Researcher: The target is the cold shock domain-containing protein from Phytoplasma, numbered from the first residue shown: MEKQTKVKWQGTTKWFNTQKSFGFIKGATPIGEIPTSEIAEQFGVDASEIDQLVDKRVKEEDDLFCHANNIIQGNTKPLPGHYQNSRYKKLEENDKVEFFIKLVNGREQACFIVLV
The binder is a nanobody, numbered straight along its chain rather than by an antibody scheme: QVQLVESGGGLVQAGGSLRLSCAASGSTSDIEFMGWYRQAPGKQRDFLAVISRSGSAYYADSVKGRFTISRDNAKNTAYLQMNSLKVEDTAVYYCAAIKSSNYNAYYWGQGTQVTVSS

The two are predicted to dock like this:
């Protein structure tokens, strides 16, 4: 039976390496249950992607892996050094984010990440 | 200063397997993450997998179930086992490292070519 809601989370970027395109979020805390129809509409995704979302952490104290490809709305500041292209999706330390959590090969990842 | 050297690339038929190795040398004691990326001609460098010193592995969706990352901390070496290879896996594969002392530091290898033929 399909679930009608999924848990939305908030947290803070611990660190993010823009050139390696990944980092970790700390302090993941549930902030509400969102109807799956609303998630599908907001992010333009189908039921199979929504079914991957989990409502509980594997370990609540662990930092949460995040990859640039899962950032919907990130920090738009230019990359340091010679990079002047704001197209790279990135986060910066202490950015506040909202997201959902999925499992990939048994490991938690943040997804549908939005900078707030 | 860290040097990364990839090996194990080559030509393989679709459906086959390859194992890549990345040996790290130099100031290696604080390498927290080792990872694998690839870049096909005309495309951006794509994340494949990364593994922490403690053995926690994280994968891109595109390779889940087919690729396995591992590392041997005593040898300062990371491995990428690639199974069920497809023509679209053809690319230069790059090793990467991140030190715990500076998560913004970039260490890349020179790359190893993997060519998958049908």
């Amino acid at each position: 039976m399909e679930k009608q809601t999924k848990v939305k989370w908030q947290g803070t970027t611990k660190w993010f390496n823009t050139q390696k395109s990944f980092g970790f979020i700390k302090g993941a805390t549930p902030i509400g249950e969102i109807p799956t129809s609303e998630i599908a509409e907001q992010f333009g995704v189908d039921a199979s992607e929504i079914d991957q979302l989990v409502d509980k952490r594997v370990k609540e104290e662990d930092d949460l892996f995040c990859h640039a490809n899962n950032i919907i709305q990130g920090n738009t500041k230019p990359l340091p050094g010679h990079y002047q292209n704001s197209r790279y999706k990135k986060l910066e330390e202490n950015d506040k984010v909202e997201f959902f959590i999925k499992l990939v090969n048994g490991r938690e990842q943040a997804c549908f990440i939005v900078l707030v | 200063q860290v040097q990364l050297v990839e090996s194990g690339g080559g030509l393989v038929q679709a459906g086959g397997s390859l194992r890549l190795s990345c040996a790290a040398s130099g100031s290696t004691s604080d390498i927290e993450f080792m990872g694998w990326y690839r870049q096909a001609p005309g495309k951006q460098r794509d994340f494949l997998a990364v593994i922490s010193r403690s053995g926690s592995a994280y994968y891109a969706d595109s390779v889940k179930g087919r690729f396995t990352i591992s590392r041997d901390n005593a040898k300062n070496t990371a491995y990428l086992q690639m199974n069920s290879l497809k023509v679209e896996d053809t690319a230069v594969y790059y090793c990467a490292a991140i030190k715990s002392s500076n998560y913004n530091a970039y260490y890349w290898g020179q790359g190893t070519q993997v060519t998958v033929s049908s």
Nothing here is measured: the structures are computed, and the effect of each substitution is inferred from how a structure prediction model rates the interface.

Researcher: I start with Tyr59Thr, in CDR2. Tyr59 packs against the target's Asn105, and its backbone hydrogen-bonds to Gln109. Does the substitution make the binder stick better to the target?

Modeller: No, binding is predicted to get much worse, so the starting design remains the running best. Thr59 can't be placed with confidence, so its contacts are unclear. A likely reason is size: threonine is too small to replace the tyrosine ring's packing.

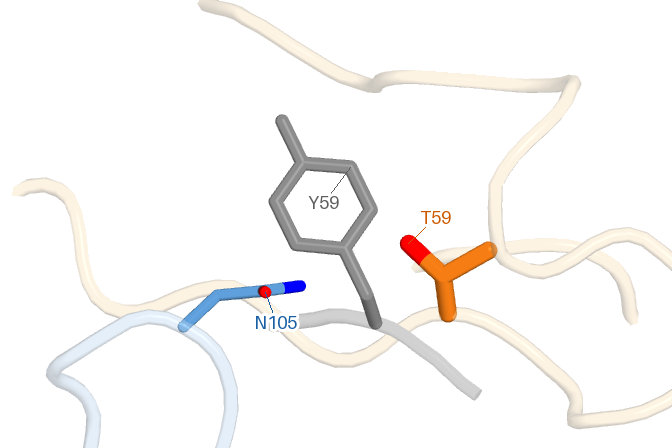
Tyr59Thr in close-up, with the old side chain in gray, the new one in orange and the target's Asn105 in blue. Each close-up shows one of several predicted models, with close polar atoms joined by dashes; the text follows the consensus of the predictions, so the two can differ.

Researcher: Next is Ile98Val, in CDR3. Ile98 lies against the target's Asn17, Lys20 and Phe22. Does this variant bind the target less well than the running best?

Modeller: No, it is predicted to bind about as well, and the running best stays. Val98 still meets Lys20 and Phe22 but no longer reaches Asn17. Valine is also greasy and branched, which probably suits Phe22 almost equally.

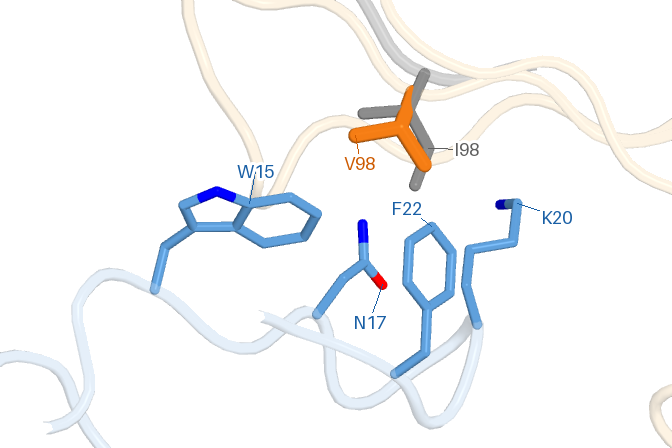
Ile98Val beside the target's Trp15, Asn17, Lys20 and Phe22.

Researcher: Now a pair: Tyr58Trp in CDR2 and Ala96Asp in CDR3. Tyr58 packs on the target's Phe24, Phe65 and Arg107, while Ala96 rests on Lys20. Is the pair expected to increase affinity?

Modeller: Yes, an increase is expected, and both substitutions are carried forward. Trp58 keeps Phe24 and Phe65, gives up Arg107, and hydrogen-bonds through its side chain to the backbone of Glu108. Asp96 forms a salt bridge with Lys20. Either change could plausibly help, but the pair can't say which does.

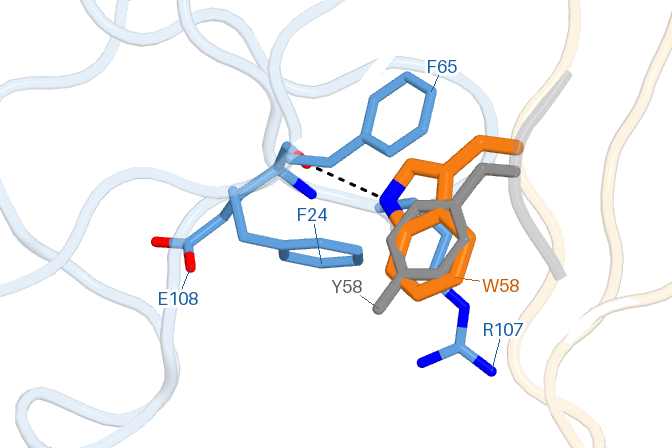
Tyr58Trp beside the target's Phe24, Phe65, Arg107 and Glu108.

Researcher: On that new running best, take Asn104Arg in CDR3. Asn104 only grazes the target's Phe16 and Asn17. Does arginine there make the binder stick better?

Modeller: No, binding is predicted to be worse, and Asn104 stays. The model can't settle on a position for Arg104, so the contacts don't explain the loss.

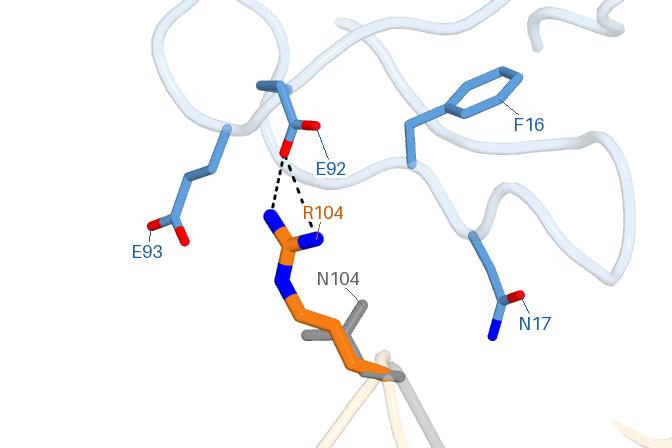
Asn104Arg beside the target's Phe16, Asn17, Glu92 and Glu93.

Researcher: Tyr106Gly, also in CDR3, removes a whole side chain. Tyr106 packs on the target's Gln19. Does the glycine variant bind less well than the running best?

Modeller: No, it is predicted to bind far better, and it becomes the running best. Gly106 makes only slight contact with Lys20, but the backbone of neighbouring Ala105 now hydrogen-bonds to Asn17. Losing the bulky ring may let this loop sit closer to the target.

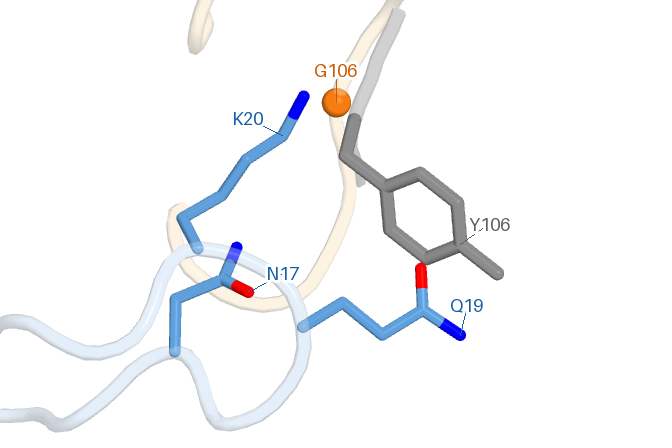
Tyr106Gly beside the target's Asn17, Gln19 and Lys20.

Researcher: Tyr103Phe, in the same loop, removes just a hydroxyl. Tyr103 packs on the target's Trp15, and its backbone hydrogen-bonds to Asn17. Is phenylalanine expected to increase affinity?

Modeller: No, no real change is expected, so Tyr103 stays. Phe103 keeps both contacts. The aromatic ring seems to matter here more than the hydroxyl.

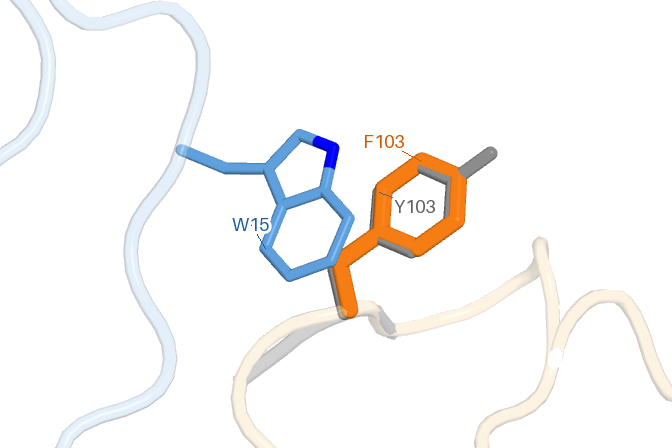
Tyr103Phe beside the target's Trp15.

Researcher: What if Tyr103Phe is combined with Tyr107Trp? Tyr103 has the contacts just described, and the backbone of Tyr107 hydrogen-bonds to the target's Lys20. Does this design stick better?

Modeller: No, predicted binding stays roughly where it was, and neither substitution is kept. Both positions hold their contacts, though Trp58 loses its hydrogen bond to the Glu108 backbone. Tyr107's link runs through its backbone, which may be why a different ring changes little.

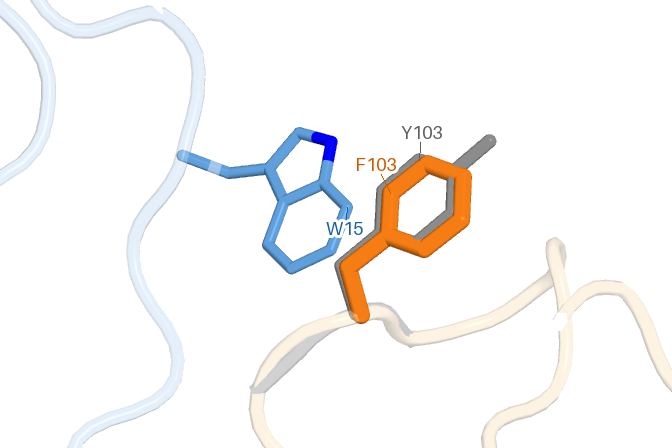
Tyr103Phe, from the design that also carries Tyr107Trp, beside the target's Trp15.

Researcher: Another pair: Trp58Arg and Tyr103Leu. Trp58 packs on the target's Phe24 and Phe65 and hydrogen-bonds to the Glu108 backbone; Tyr103 still meets Trp15 and Asn17. Does this variant bind less well than the running best?

Modeller: Yes, less well, by prediction, so both original residues stay. Arg58 keeps Phe65, loses Phe24 and sits close to Arg107, where two positive charges should repel. Leu103 keeps its contacts, and Tyr59 gains one with Asn105. The charge clash is a reasonable suspect, but the pair doesn't isolate it.

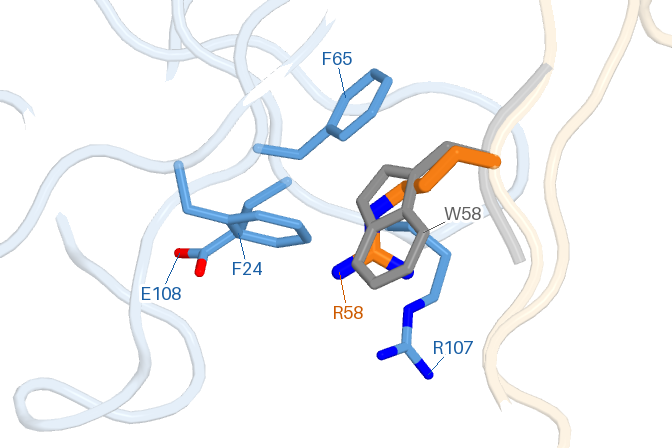
Trp58Arg beside the target's Phe24, Phe65, Arg107 and Glu108.

Researcher: Phe33Asn moves us to CDR1. Phe33 packs on three target aromatics, Trp15, Phe22 and Phe24. Is asparagine expected to increase affinity?

Modeller: No; a decrease is expected, and Phe33 stays. Asn33 touches only Phe22. Elsewhere, Asp61 loses its salt bridge with Lys102 and Ala105 its backbone bond to Asn17, while Ala97 and Ile98 gain contacts with Lys20 and Trp15. A small polar side chain is probably a poor partner for an aromatic cluster.

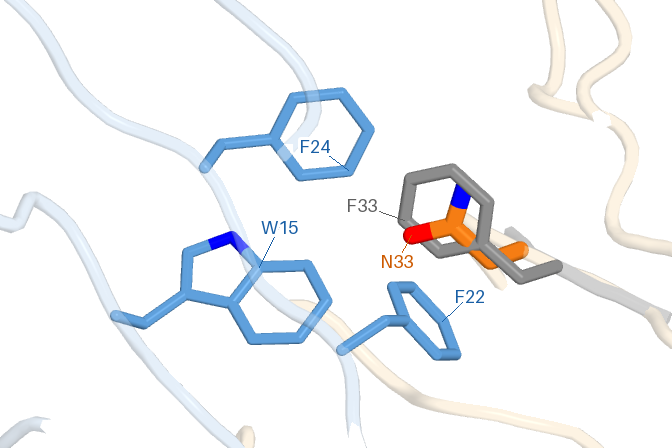
Phe33Asn beside the target's Trp15, Phe22 and Phe24.

Researcher: Back to position 106, with Gly106Arg. The glycine barely meets the target's Lys20. Does arginine make the binder stick better?

Modeller: No, binding is predicted to be far worse, and Gly106 stays. Arg106 packs on Gln19, but the backbone hydrogen bonds from Ala105 to Asn17 and from Tyr107 to Lys20 disappear. Ala97 and Ile98 pick up contacts that evidently don't compensate. As with Tyr106, a large side chain seems to disturb the loop.

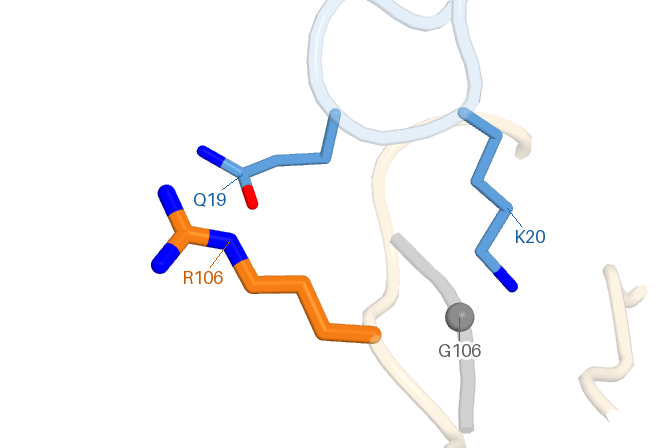
Gly106Arg beside the target's Gln19 and Lys20.

Researcher: Val50Phe, in CDR2, puts a larger greasy group against the target's Phe22 and Phe65, which Val50 already touches. Does it bind less well than the running best?

Modeller: Yes, far less well, by prediction, and Val50 stays. Yet Phe50 keeps both contacts and adds Phe24, and there are gains elsewhere too. The contacts don't explain the drop; phenylalanine may simply be too big for the space.

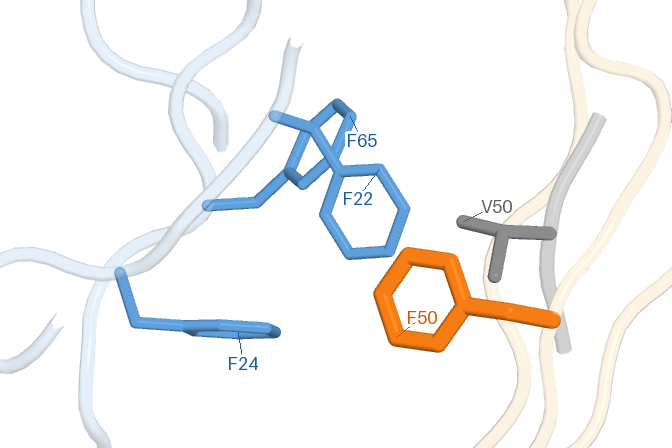
Val50Phe beside the target's Phe22, Phe24 and Phe65.

Researcher: Next, Trp58Tyr with Gly106Leu. Trp58 packs on the target's Phe24 and Phe65 and bonds to the Glu108 backbone; Gly106 makes little contact. Is an increase in affinity expected?

Modeller: No; a decrease is expected, and neither is kept. Tyr58 touches Phe24, Phe65 and Arg107 but loses the bond to Glu108. Leu106 packs on Gln19, and the backbone bonds from Ala105 and Tyr107 vanish, as they do with Arg106. Bulk at 106 may be to blame, though the two changes can't be separated.

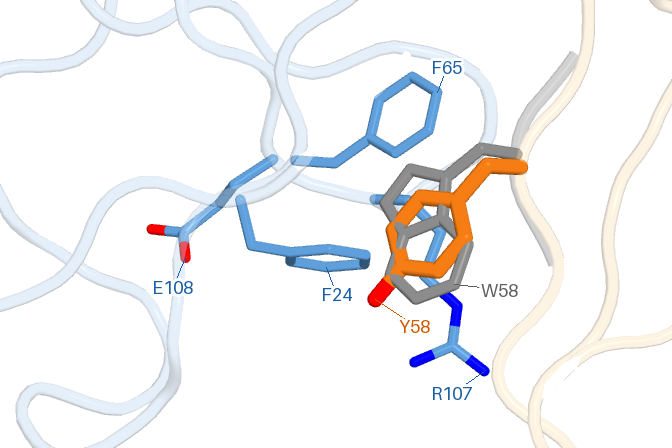
Trp58Tyr, from the design that also carries Gly106Leu, beside the target's Phe24, Phe65, Arg107 and Glu108.

Researcher: Gly55Gln sits at the edge of CDR2, where Gly55 just brushes the target's Arg107. Does glutamine improve binding?

Modeller: No, predicted binding is about the same, and Gly55 stays. Gln55 also just brushes Arg107, so the longer polar side chain appears to find no useful partner.

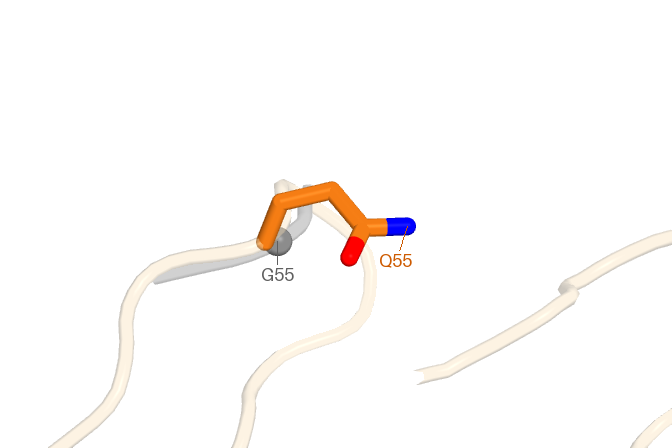
Gly55Gln, with no target residue close enough to be drawn.

Researcher: Now Ile98Tyr together with Tyr103Leu. Ile98 packs on the target's Lys20 and Phe22; Tyr103 meets Trp15 and bonds through its backbone to Asn17. Does this design bind less well than the running best?

Modeller: Yes, much less well, by prediction, and both original residues stay. Neither new side chain can be placed with confidence. Tyrosine may be too bulky where isoleucine fits, but the loss belongs to the pair.

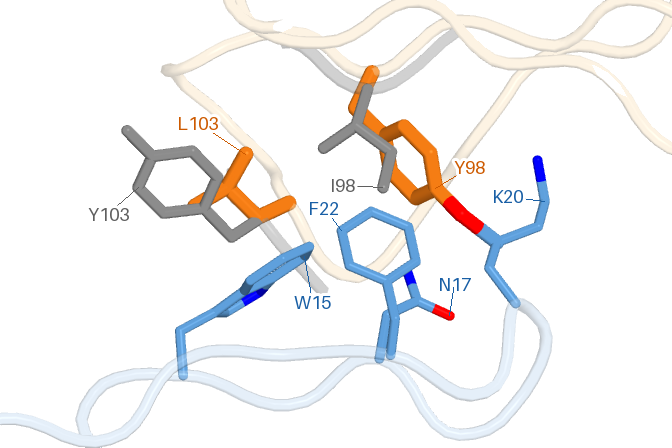
Ile98Tyr and Tyr103Leu beside the target's Trp15, Asn17, Lys20 and Phe22.

Researcher: Asp96Ala would restore the starting residue. Asp96 packs on the target's Lys20 and forms a salt bridge with it. Is the substitution expected to increase affinity?

Modeller: Yes, an increase is expected, and Ala96 enters the running best. It still rests on Lys20, and Ile98 gains Trp15, but the salt bridge goes, as do the hydrogen bonds from Trp58 to Glu108 and from Tyr107 to Lys20. On contacts alone this is surprising, and they don't explain it.

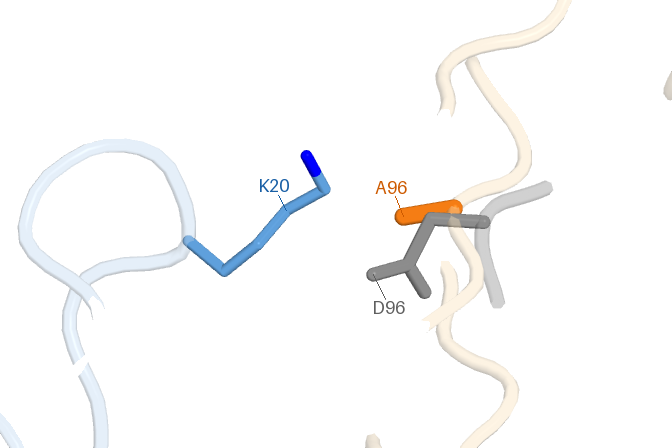
Asp96Ala beside the target's Lys20.

Researcher: Consider Ala57Lys with Tyr107Trp. Ala57 barely reaches the target's Arg107, and Tyr107 barely reaches Lys20. Does this pair make the binder stick better?

Modeller: No, predicted binding stays roughly level, and neither is kept. Both new residues make equally slight contact, while Tyr59 gains Asn105. Side chains this marginal probably have little influence.

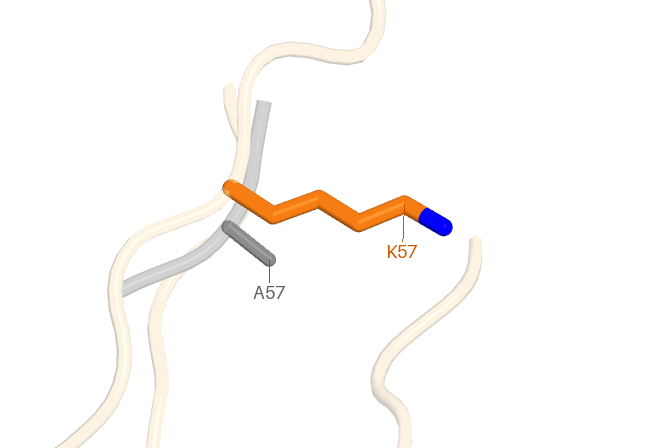
Ala57Lys, from the design that also carries Tyr107Trp, with no target residue close enough to be drawn.

Researcher: Which design is best overall, then?

Modeller: The one carrying Tyr58Trp and Tyr106Gly, predicted to bind far better than the start: QVQLVESGGGLVQAGGSLRLSCAASGSTSDIEFMGWYRQAPGKQRDFLAVISRSGSAWYADSVKGRFTISRDNAKNTAYLQMNSLKVEDTAVYYCAAIKSSNYNAGYWGQGTQVTVSS

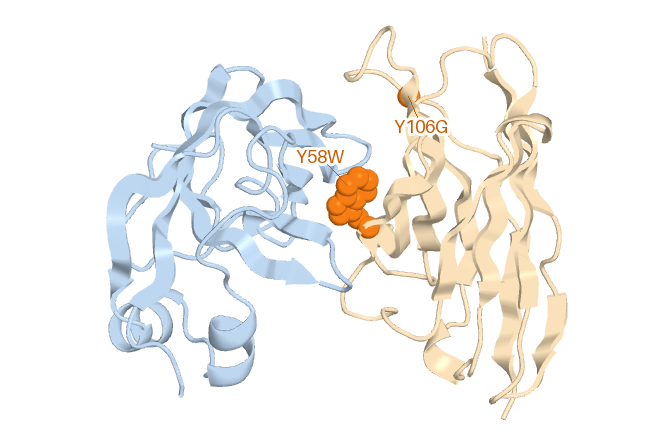
The whole final complex, with the target in pale blue, the binder in pale orange and the side chains that differ from the start as orange spheres.

Researcher: So what does this target want from a binder?

Modeller: The predictions favor greasy and aromatic side chains against the target's Trp15, Phe22, Phe24 and Phe65. Phe33 should stay aromatic rather than small and polar. Val50 should stay compact, and position 98 accepts isoleucine or valine. Position 103 takes tyrosine or phenylalanine; leucine appears only in pairs that do worse. Tyr59 is worth keeping beside Asn105.

Researcher: And the positions that changed?

Modeller: Tryptophan is the favored choice at 58, though every test there came with a second substitution. Avoiding positive charge near Arg107 is sensible, but not proven by that pair. Glycine at 106 has the clearest support: tyrosine and arginine are each much worse on their own, so bulk there is best avoided. Alanine is preferred to aspartate at 96, despite the lost salt bridge, and arginine at 104 is unfavorable. Positions 55, 57 and 107 tolerate the changes tried but offer little gain.